How can a small helical protein grip a site where greasy side chains sit among charges and exposed loop backbone? That was the problem posed by this target, a bacterial thioredoxin domain-containing protein: burying nonpolar surface is favorable, but polar groups that lose their water need new partners. All structures and outcomes here were computed rather than measured, with binding changes reflecting how a structure prediction model judged each variant's interface.

Target sequence: MKYDEAKDRLDGYRQQIMEIRGAMRKIQSEIEPQRINDYTFKTLEGEQNLSSLFDGKDDLFVIHNMGTSCPYCTLWADGYNGVYPHLANRAAFVVISPDAPQTQQKFAAERGWKFPMLSHQGSTFAQDMGYRSESGGWLPGISVFQRRNGEIFRVSDLSEGPGDDFCTVWHLFDLLPEGANGWQPRFNYH

Starting 88-residue minibinder: SQERLEKEFRRVMDEAFALVAELKRKKRRGEVTEGDRRRLLAYLARLAELLEEYAKIAGPEFLREFKGFFVFAKRIIVDGYRKVFLSQ

Folding the sequences together gives this model.
């Protein structure tokens, strides 16, 4: 296929994707939110409530991270870290994982992560939000909360998966003729 | 080689994830079969075999990462399996 013809056809598909995203945006604006209890999380400084994580904002993003053993979850978090100042200007943003607070601090320092991390150890939060499998493993995803009239509501959530909209590298690799060509995220590149 | 096993793992994982997505659509239509269940379980078994092969040749850092790939894939596949075959 000629370069310009291929480009025009790809641009057509990108327009269709934007139309689908518009339809998703409309549904998202009409979701009836779920009232959520004020769960408690562990940090090195002690316990913090879900309500405290809003930190003066009305909106809160919570990333469900599978923990330090997962290179895919690490890749998502690296990406969020890269845009964290922009995210934090608009809304509160935190990452929650099953790791102990000391493990979280060490790993975040090694990665240069700027967002807050909290441990859901001793809490049913991840399970109640739907991010624990029936076999007991933790699942990756995003939950979004708003505070309204002193109460906490979940306004949306979704599962994270390879190639999704929340990890830019896959979409950049799709611009290559070979795509990702079997590439997988690592903790370090040698 | 490590690189060959890594590429094969990624290929099998991608196929398994594509199957999970297709089976969720088939479930909504009432069209899932026992053959579909066996196919999905076969992918999980293949990923486990690749982990075993990799463990025989990899150093500690590479093995840690590959176990991470396996845990990630298994959790998504098993969650999909339960949603398709074990829920209403």
């Amino acid at each position: 296929m000629k370069y310009d013809e291929a480009k025009d056809r790809l641009d057509g598909y990108r327009q269709q994707i934007m139309e689908i995203r518009g339809a998703m945006r409309k549904i998202q604006s009409e979701i009836e939110p779920q009232r959520i209890n004020d769960y408690t999380f562990k940090t090195l400084e002690g316990e913090q409530n879900l309500s405290s994580l809003f930190d003066g904002k009305d909106d809160l993003f919570v990333i469900h991270n599978m923990g330090t053993s997962c290179p895919y979850c690490t890749l998502w978090a690296d990406g969020y870290n890269g845009v964290y100042p922009h995210l934090a200007n608009r809304a509160a943003f935190v990452v929650i994982s099953p790791d102990a607070p000391q493990t979280q601090q060490k790993f975040a320092a090694e990665r240069g992560w700027k967002f807050p991390m909290l441990s859901h150890q001793g809490s049913t939060f991840a399970q109640d939000m739907g991010y624990r499998s029936e076999s007991g493993g933790w699942l990756p995803g995003i939950s979004v909360f708003q505070r309204r009239n002193g109460e906490i509501f979940r306004v949306s959530d979704l599962s994270e998966g390879p190639g999704d909209d929340f990890c830019t590298v896959w979409h950049l690799f799709d611009l290559l003729p070979e795509g990702a060509n079997g590439w997988q995220p690592r903790f370090n590149y040698h | 080689s490590q690189e060959r096993l890594e590429k094969e793992f990624r290929r099998v994982m991608d196929e398994a994830f594509a199957l999970v997505a297709e089976l969720k659509r088939k479930k909504r239509r009432g069209e899932v079969t026992e053959g579909d269940r066996r196919r999905l379980l076969a992918y999980l078994a293949r990923l486990a075999e690749l982990l075993e092969e990799y463990a025989k040749i990899a150093g500690p850092e590479f093995l840690r990462e590959f176990k991470g790939f396996f845990v990630f894939a298994k959790r998504i596949i098993v969650d999909g399996y339960r949603k398709v075959f074990l829920s209403q």

The binder met the target with its first and third helices. Each round made one or more swaps in the best design so far.

Round 1 tried Phe69→Arg, and the modelled interface improved. On the binder's third helix, phenylalanine had rested against target Pro71, Tyr72, Gln184 and Pro185. Arginine stayed against Gln184 and hydrogen-bonded to the Pro185 backbone, which probably outweighed the cost of approaching the target's positive Arg186. The swap was kept.

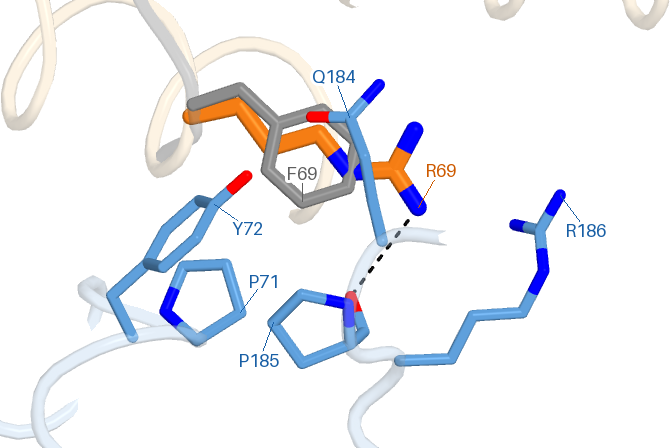
Phe69→Arg beside Gln184, Pro185 and Arg186, with the old side chain gray, the new one orange and target residues blue. Here and below, any dashes link polar atoms that lie close in one sampled model; the text counts only contacts that most of the models share.

In round 2, Phe72→Asp/Val78→Leu was predicted to bind far more weakly and was dropped. Binder Phe72 had nestled among target Met66, Cys70, Tyr72, Trp76 and Pro162, while Val78, further along the third helix, only grazed Ser135. No reliable pose emerged. Burying a charge in that nonpolar pocket was a plausible cause, though neither swap was tested alone.

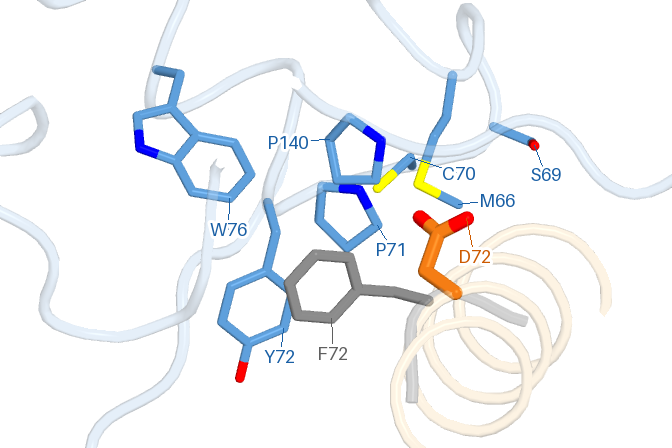
Phe72→Asp overlaid on the earlier pose, among target Met66, Cys70, Tyr72 and Trp76.

Glu6→Trp, in round 3, sharply diminished predicted binding. This first-helix glutamate had made a backbone hydrogen bond with target Gln184 and a salt bridge with Arg186. The discarded variant could not be placed with confidence; perhaps the bulky indole did not fit this polar spot.

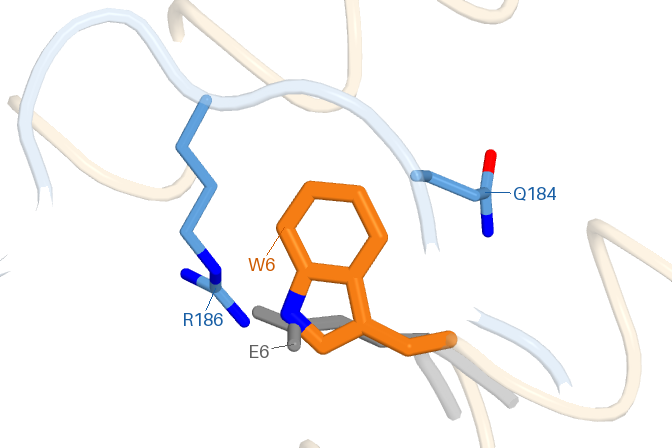
Glu6→Trp near target Gln184 and Arg186.

Round 4 combined Arg69→Gln/Phe72→Val, and the modelled interface deteriorated greatly, so neither swap stayed. The pair replaced both the arginine bonded to target Pro185 and the ring in the nonpolar pocket. Without a trustworthy pose or separate tests, the blame could not be divided.

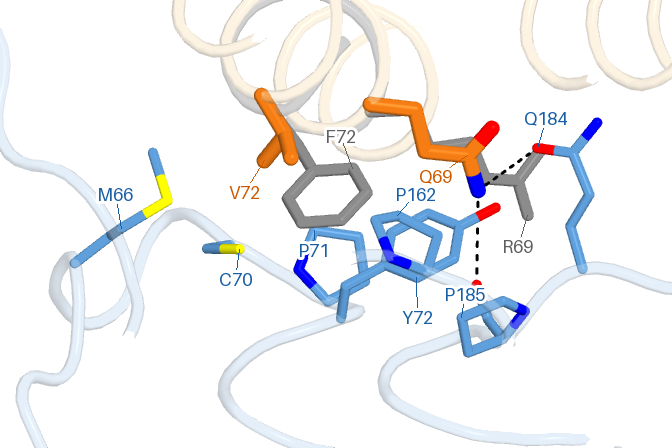
Arg69→Gln/Phe72→Val with target Met66, Tyr72, Gln184 and Pro185.

With Glu65→Trp/Phe72→Ile in round 5, predicted binding fell steeply. On the third helix, Glu65 had formed a salt bridge with target Arg186 and a hydrogen bond to the Phe187 backbone. Tryptophan lacks that carboxylate, and isoleucine is shaped differently from phenylalanine. Either could have mattered, as the pose was uncertain; both were rejected.

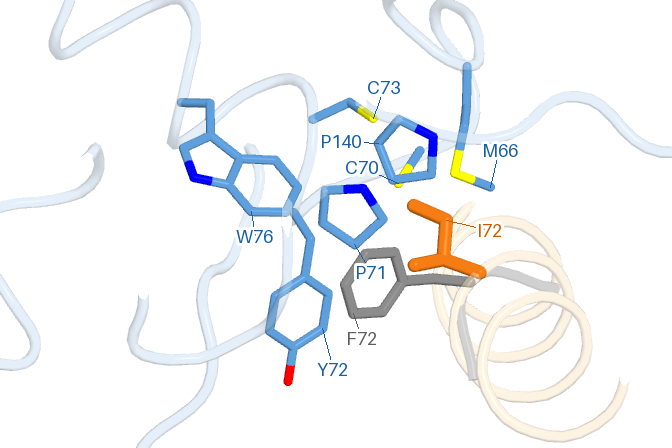
Phe72→Ile superimposed on the earlier pose, near target Cys70, Tyr72 and Trp76.

Round 6 made Arg10→Ser, which was predicted to boost binding and was carried forward. On the first helix, arginine had leaned on target Gln184; serine touched Gly182 as well, and binder Arg69 gained a hydrogen bond to Gln184. A small, neutral side chain may have let the helix settle against this loop.

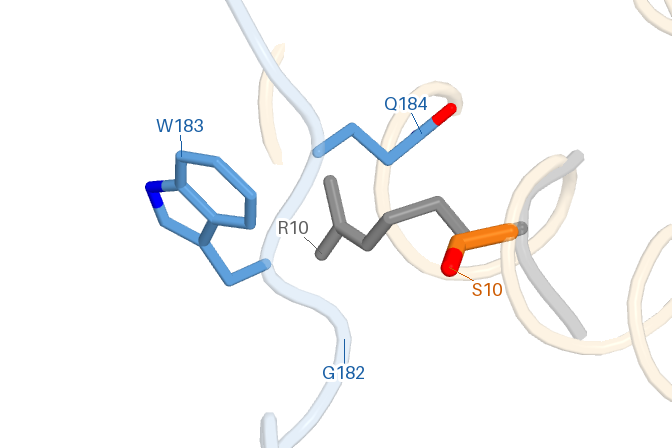
Arg10→Ser beside target Gly182, Trp183 and Gln184.

Phe9→His, in round 7, left the modelled interface essentially unchanged. Either ring only brushed target Gln184 from the first helix, consistent with neither contributing much. Phe9 stayed.

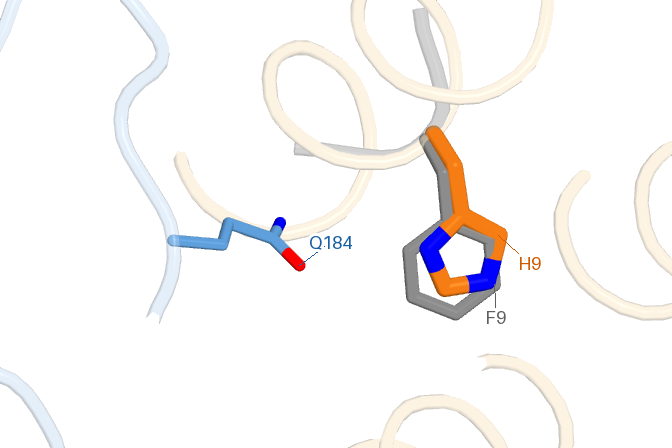
Phe9→His next to target Gln184.

Round 8's Glu6→Asp/Glu65→Tyr was predicted to bind much more weakly and was set aside. Asp6 retained the salt bridge to target Arg186 but lost the backbone bond with Gln184. Tyr65 reached target Pro71 and bonded to the backbone of Pro185 instead of Phe187, giving up glutamate's salt bridge. Binder Ser10 also lost its loop contacts, and Arg69 its bond to Gln184, suggesting a wider disturbance.

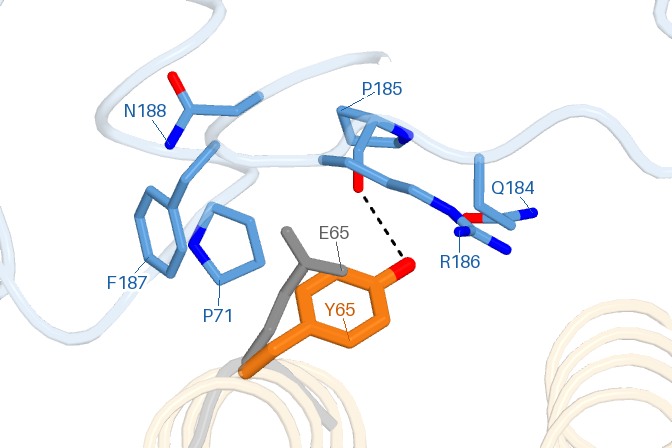
Glu65→Tyr with target Pro71, Pro185, Arg186 and Phe187.

Round 9 tested Gln2→Glu, and the modelled interface deteriorated, so Gln2 remained. Neither residue, near the start of the first helix, touched the target consistently. Binder Phe9 gained contact with target Gln184 while Arg69 lost its hydrogen bond there, but the contacts offered no direct explanation.

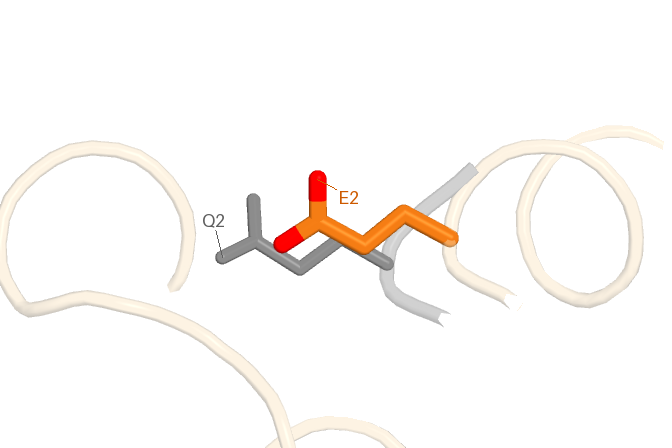
Gln2→Glu, with no target residue near enough to draw.

In round 10, Phe9→Gln was predicted to bind more tightly and became the best design so far. Like the ring before it, glutamine merely skimmed target Gln184. Elsewhere, binder Arg64 gained a hydrogen bond to the target's Thr68 backbone, while Arg69 lost one to Gln184. That trade did not clearly explain the gain.

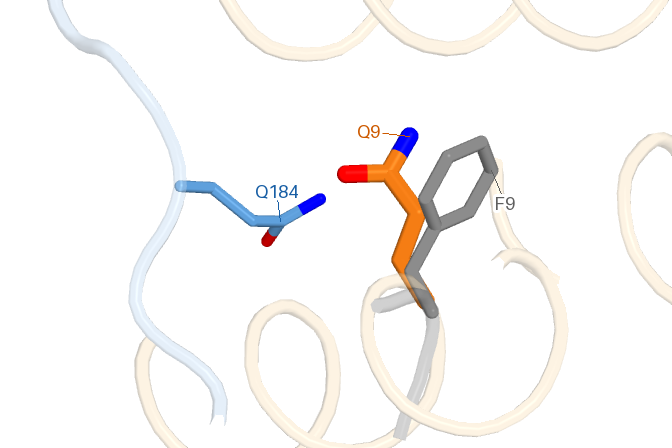
Phe9→Gln alongside target Gln184.

Glu65→Phe/Phe72→Ala followed in round 11 and greatly diminished predicted binding. Phenylalanine could not reproduce glutamate's polar bonds to target Arg186 and Phe187, and alanine would leave much of the pocket by Tyr72 and Trp76 empty. Both explanations remained conjecture without a dependable pose, and the pair was dropped.

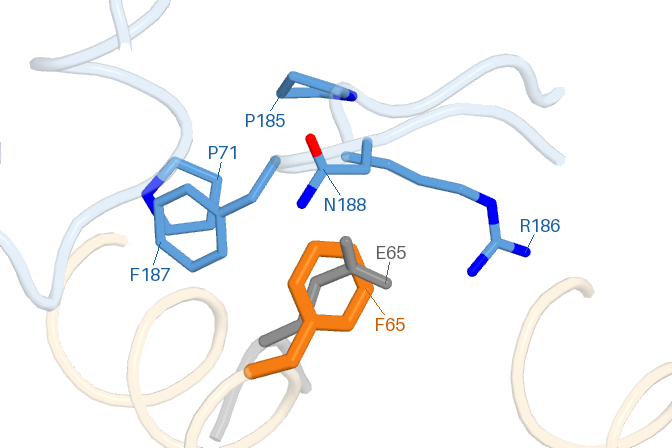
Glu65→Phe overlaid on the earlier pose, beside target Arg186 and Phe187.

Round 12 introduced Phe17→Glu, and the modelled interface deteriorated severely. Both side chains reached from the first helix to target Pro162, but proline's hydrocarbon ring offers a carboxylate nothing in return for lost water. That cost probably outweighed the contacts gained by binder Glu6 and Phe72. Phe17 was retained.

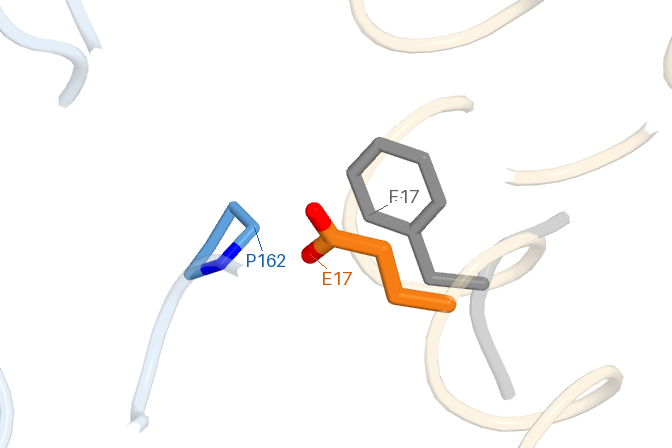
Phe17→Glu against target Pro162.

For Gln9→Ser/Arg82→Lys, in round 13, predicted binding was far weaker. Ser9 lost the faint touch on target Gln184, while Lys82, on the third helix, preserved arginine's packing and salt bridge with target Glu134. Binder Met13 also came away from target Tyr72. These modest changes did not account for so large a drop, and neither swap was kept.

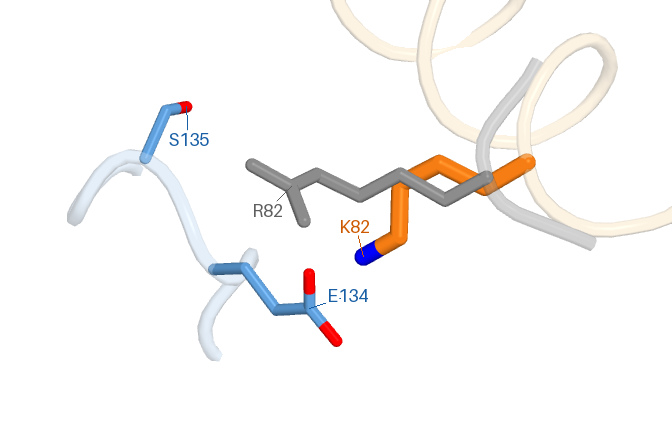
Arg82→Lys near target Glu134 and Ser135.

Round 14 paired Glu65→Asp/Arg82→Glu, and the modelled interface improved. Asp65 held the bond to the target's Phe187 backbone but lost the Arg186 salt bridge. Glu82, despite facing a like charge on target Glu134, hydrogen-bonded to the backbone of Glu134 and Ser135 and to the Ser135 side chain. Binder Glu61 and Phe62 also gained contact with target His190 and Arg186, respectively. Together these gains may have repaid the lost salt bridges, and both swaps went forward.

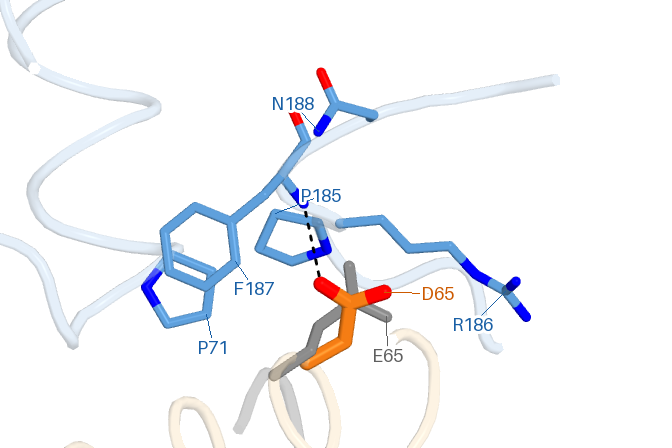
Glu65→Asp beside target Pro185, Arg186 and Phe187.

Phe17→Tyr/Ile76→Leu made little difference to predicted binding in round 15 and was not adopted. Tyr17 kept an aromatic ring on target Pro162. On the third helix, Leu76 lay against target Pro140, whereas isoleucine had only grazed Glu160. Both swaps largely conserved the chemistry, which may explain the tie.

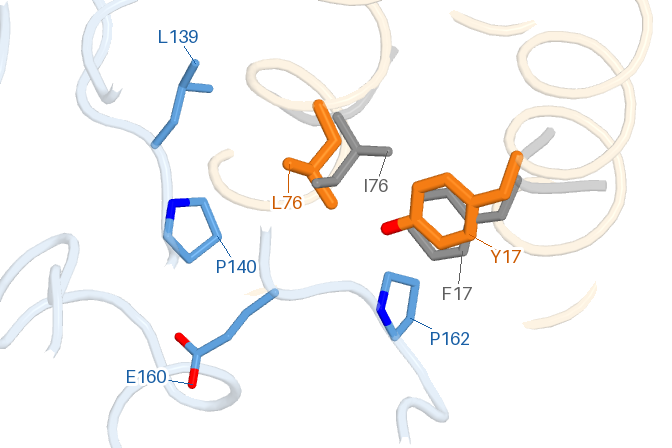
Phe17→Tyr/Ile76→Leu with target Pro140, Glu160 and Pro162.

Round 16 brought Asp14→Leu/Arg75→Asn, which was predicted to boost binding and was kept. On the first helix, Asp14 had lacked a steady partner, whereas Leu14 lightly touched target Pro162. On the third, Asn75 preserved arginine's contacts with target Met66, Gly137 and the Trp138 backbone. Binder Gln9 gained a bond to target Gln184, and Ile76 reached Pro140. Removing charges near nonpolar surface may have helped, though neither swap could be credited alone.

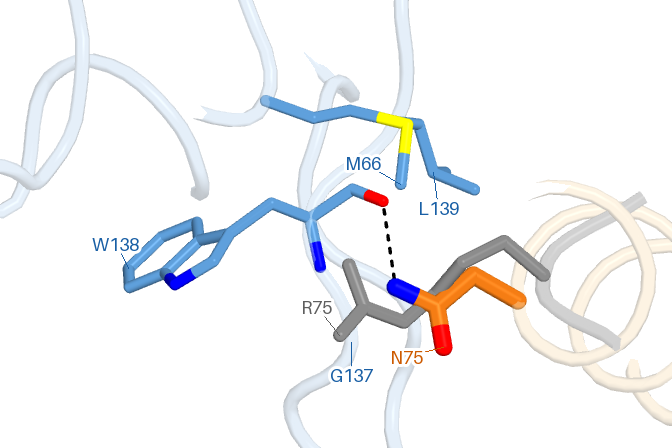
Arg75→Asn near target Met66, Gly137 and Trp138.

In round 17, Glu6→Gln/Phe72→Val left predicted binding about level and was not taken up. Gln6 kept the backbone bond with target Gln184 without the Arg186 salt bridge. Val72 stayed in the pocket but no longer reached Trp76 or Pro162. Possibly in compensation, binder Met13 met Pro162 and Asp65 formed a salt bridge with Arg186. Compared with round 4, this suggested that tolerance of valine depended on the surrounding sequence.

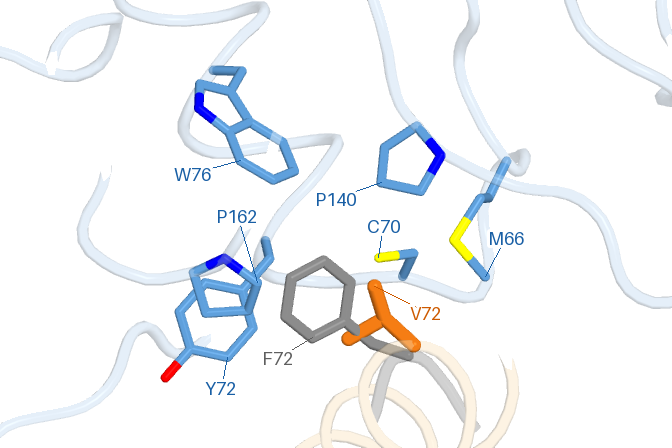
Phe72→Val among target Met66, Tyr72, Trp76 and Pro162.

The best design overall came from round 16 and was predicted to bind far more tightly than the start, with a confidently modelled interface. It carried Phe9→Gln/Arg10→Ser/Asp14→Leu/Glu65→Asp/Phe69→Arg/Arg75→Asn/Arg82→Glu.

Final sequence: SQERLEKEQSRVMLEAFALVAELKRKKRRGEVTEGDRRRLLAYLARLAELLEEYAKIAGPEFLRDFKGRFVFAKNIIVDGYEKVFLSQ

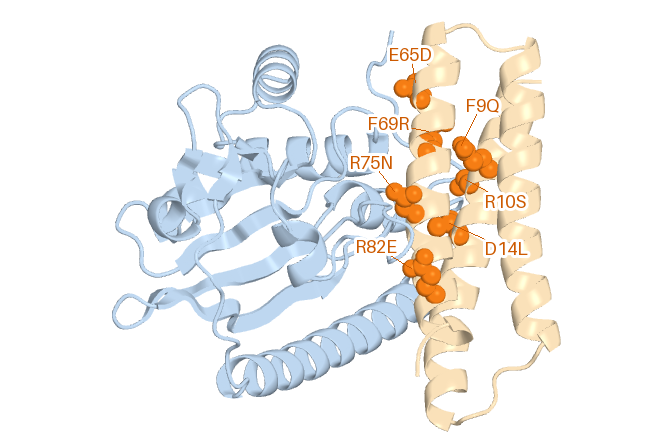
The final complex, with the target pale blue, the binder pale orange and side chains that differ from the start as orange spheres.

The predictions favored a nonpolar center flanked by hydrogen bonds to the target's loops. In the center, binder position 72 suited phenylalanine, in the pocket around target Tyr72 and Trp76, although valine was tolerated in one setting. Position 17 suited an aromatic ring against target Pro162.

Along the target's Gly182 to Phe187 loop, they favored glutamate or possibly glutamine at binder position 6, glutamine at 9, a small serine at 10, a carboxylate at 65 and arginine at 69. Along the Glu134 to Trp138 loop, binder Asn75 and Glu82 supplied bonds to the backbone, though each arrived with another swap.

The clearest things to avoid were a negative charge at binder position 17, tryptophan at 6 and, less severely, glutamate at 2. Aromatic rings at 65 and aspartate, alanine or isoleucine at 72 also accompanied much weaker predicted binding, but were tested only in pairs.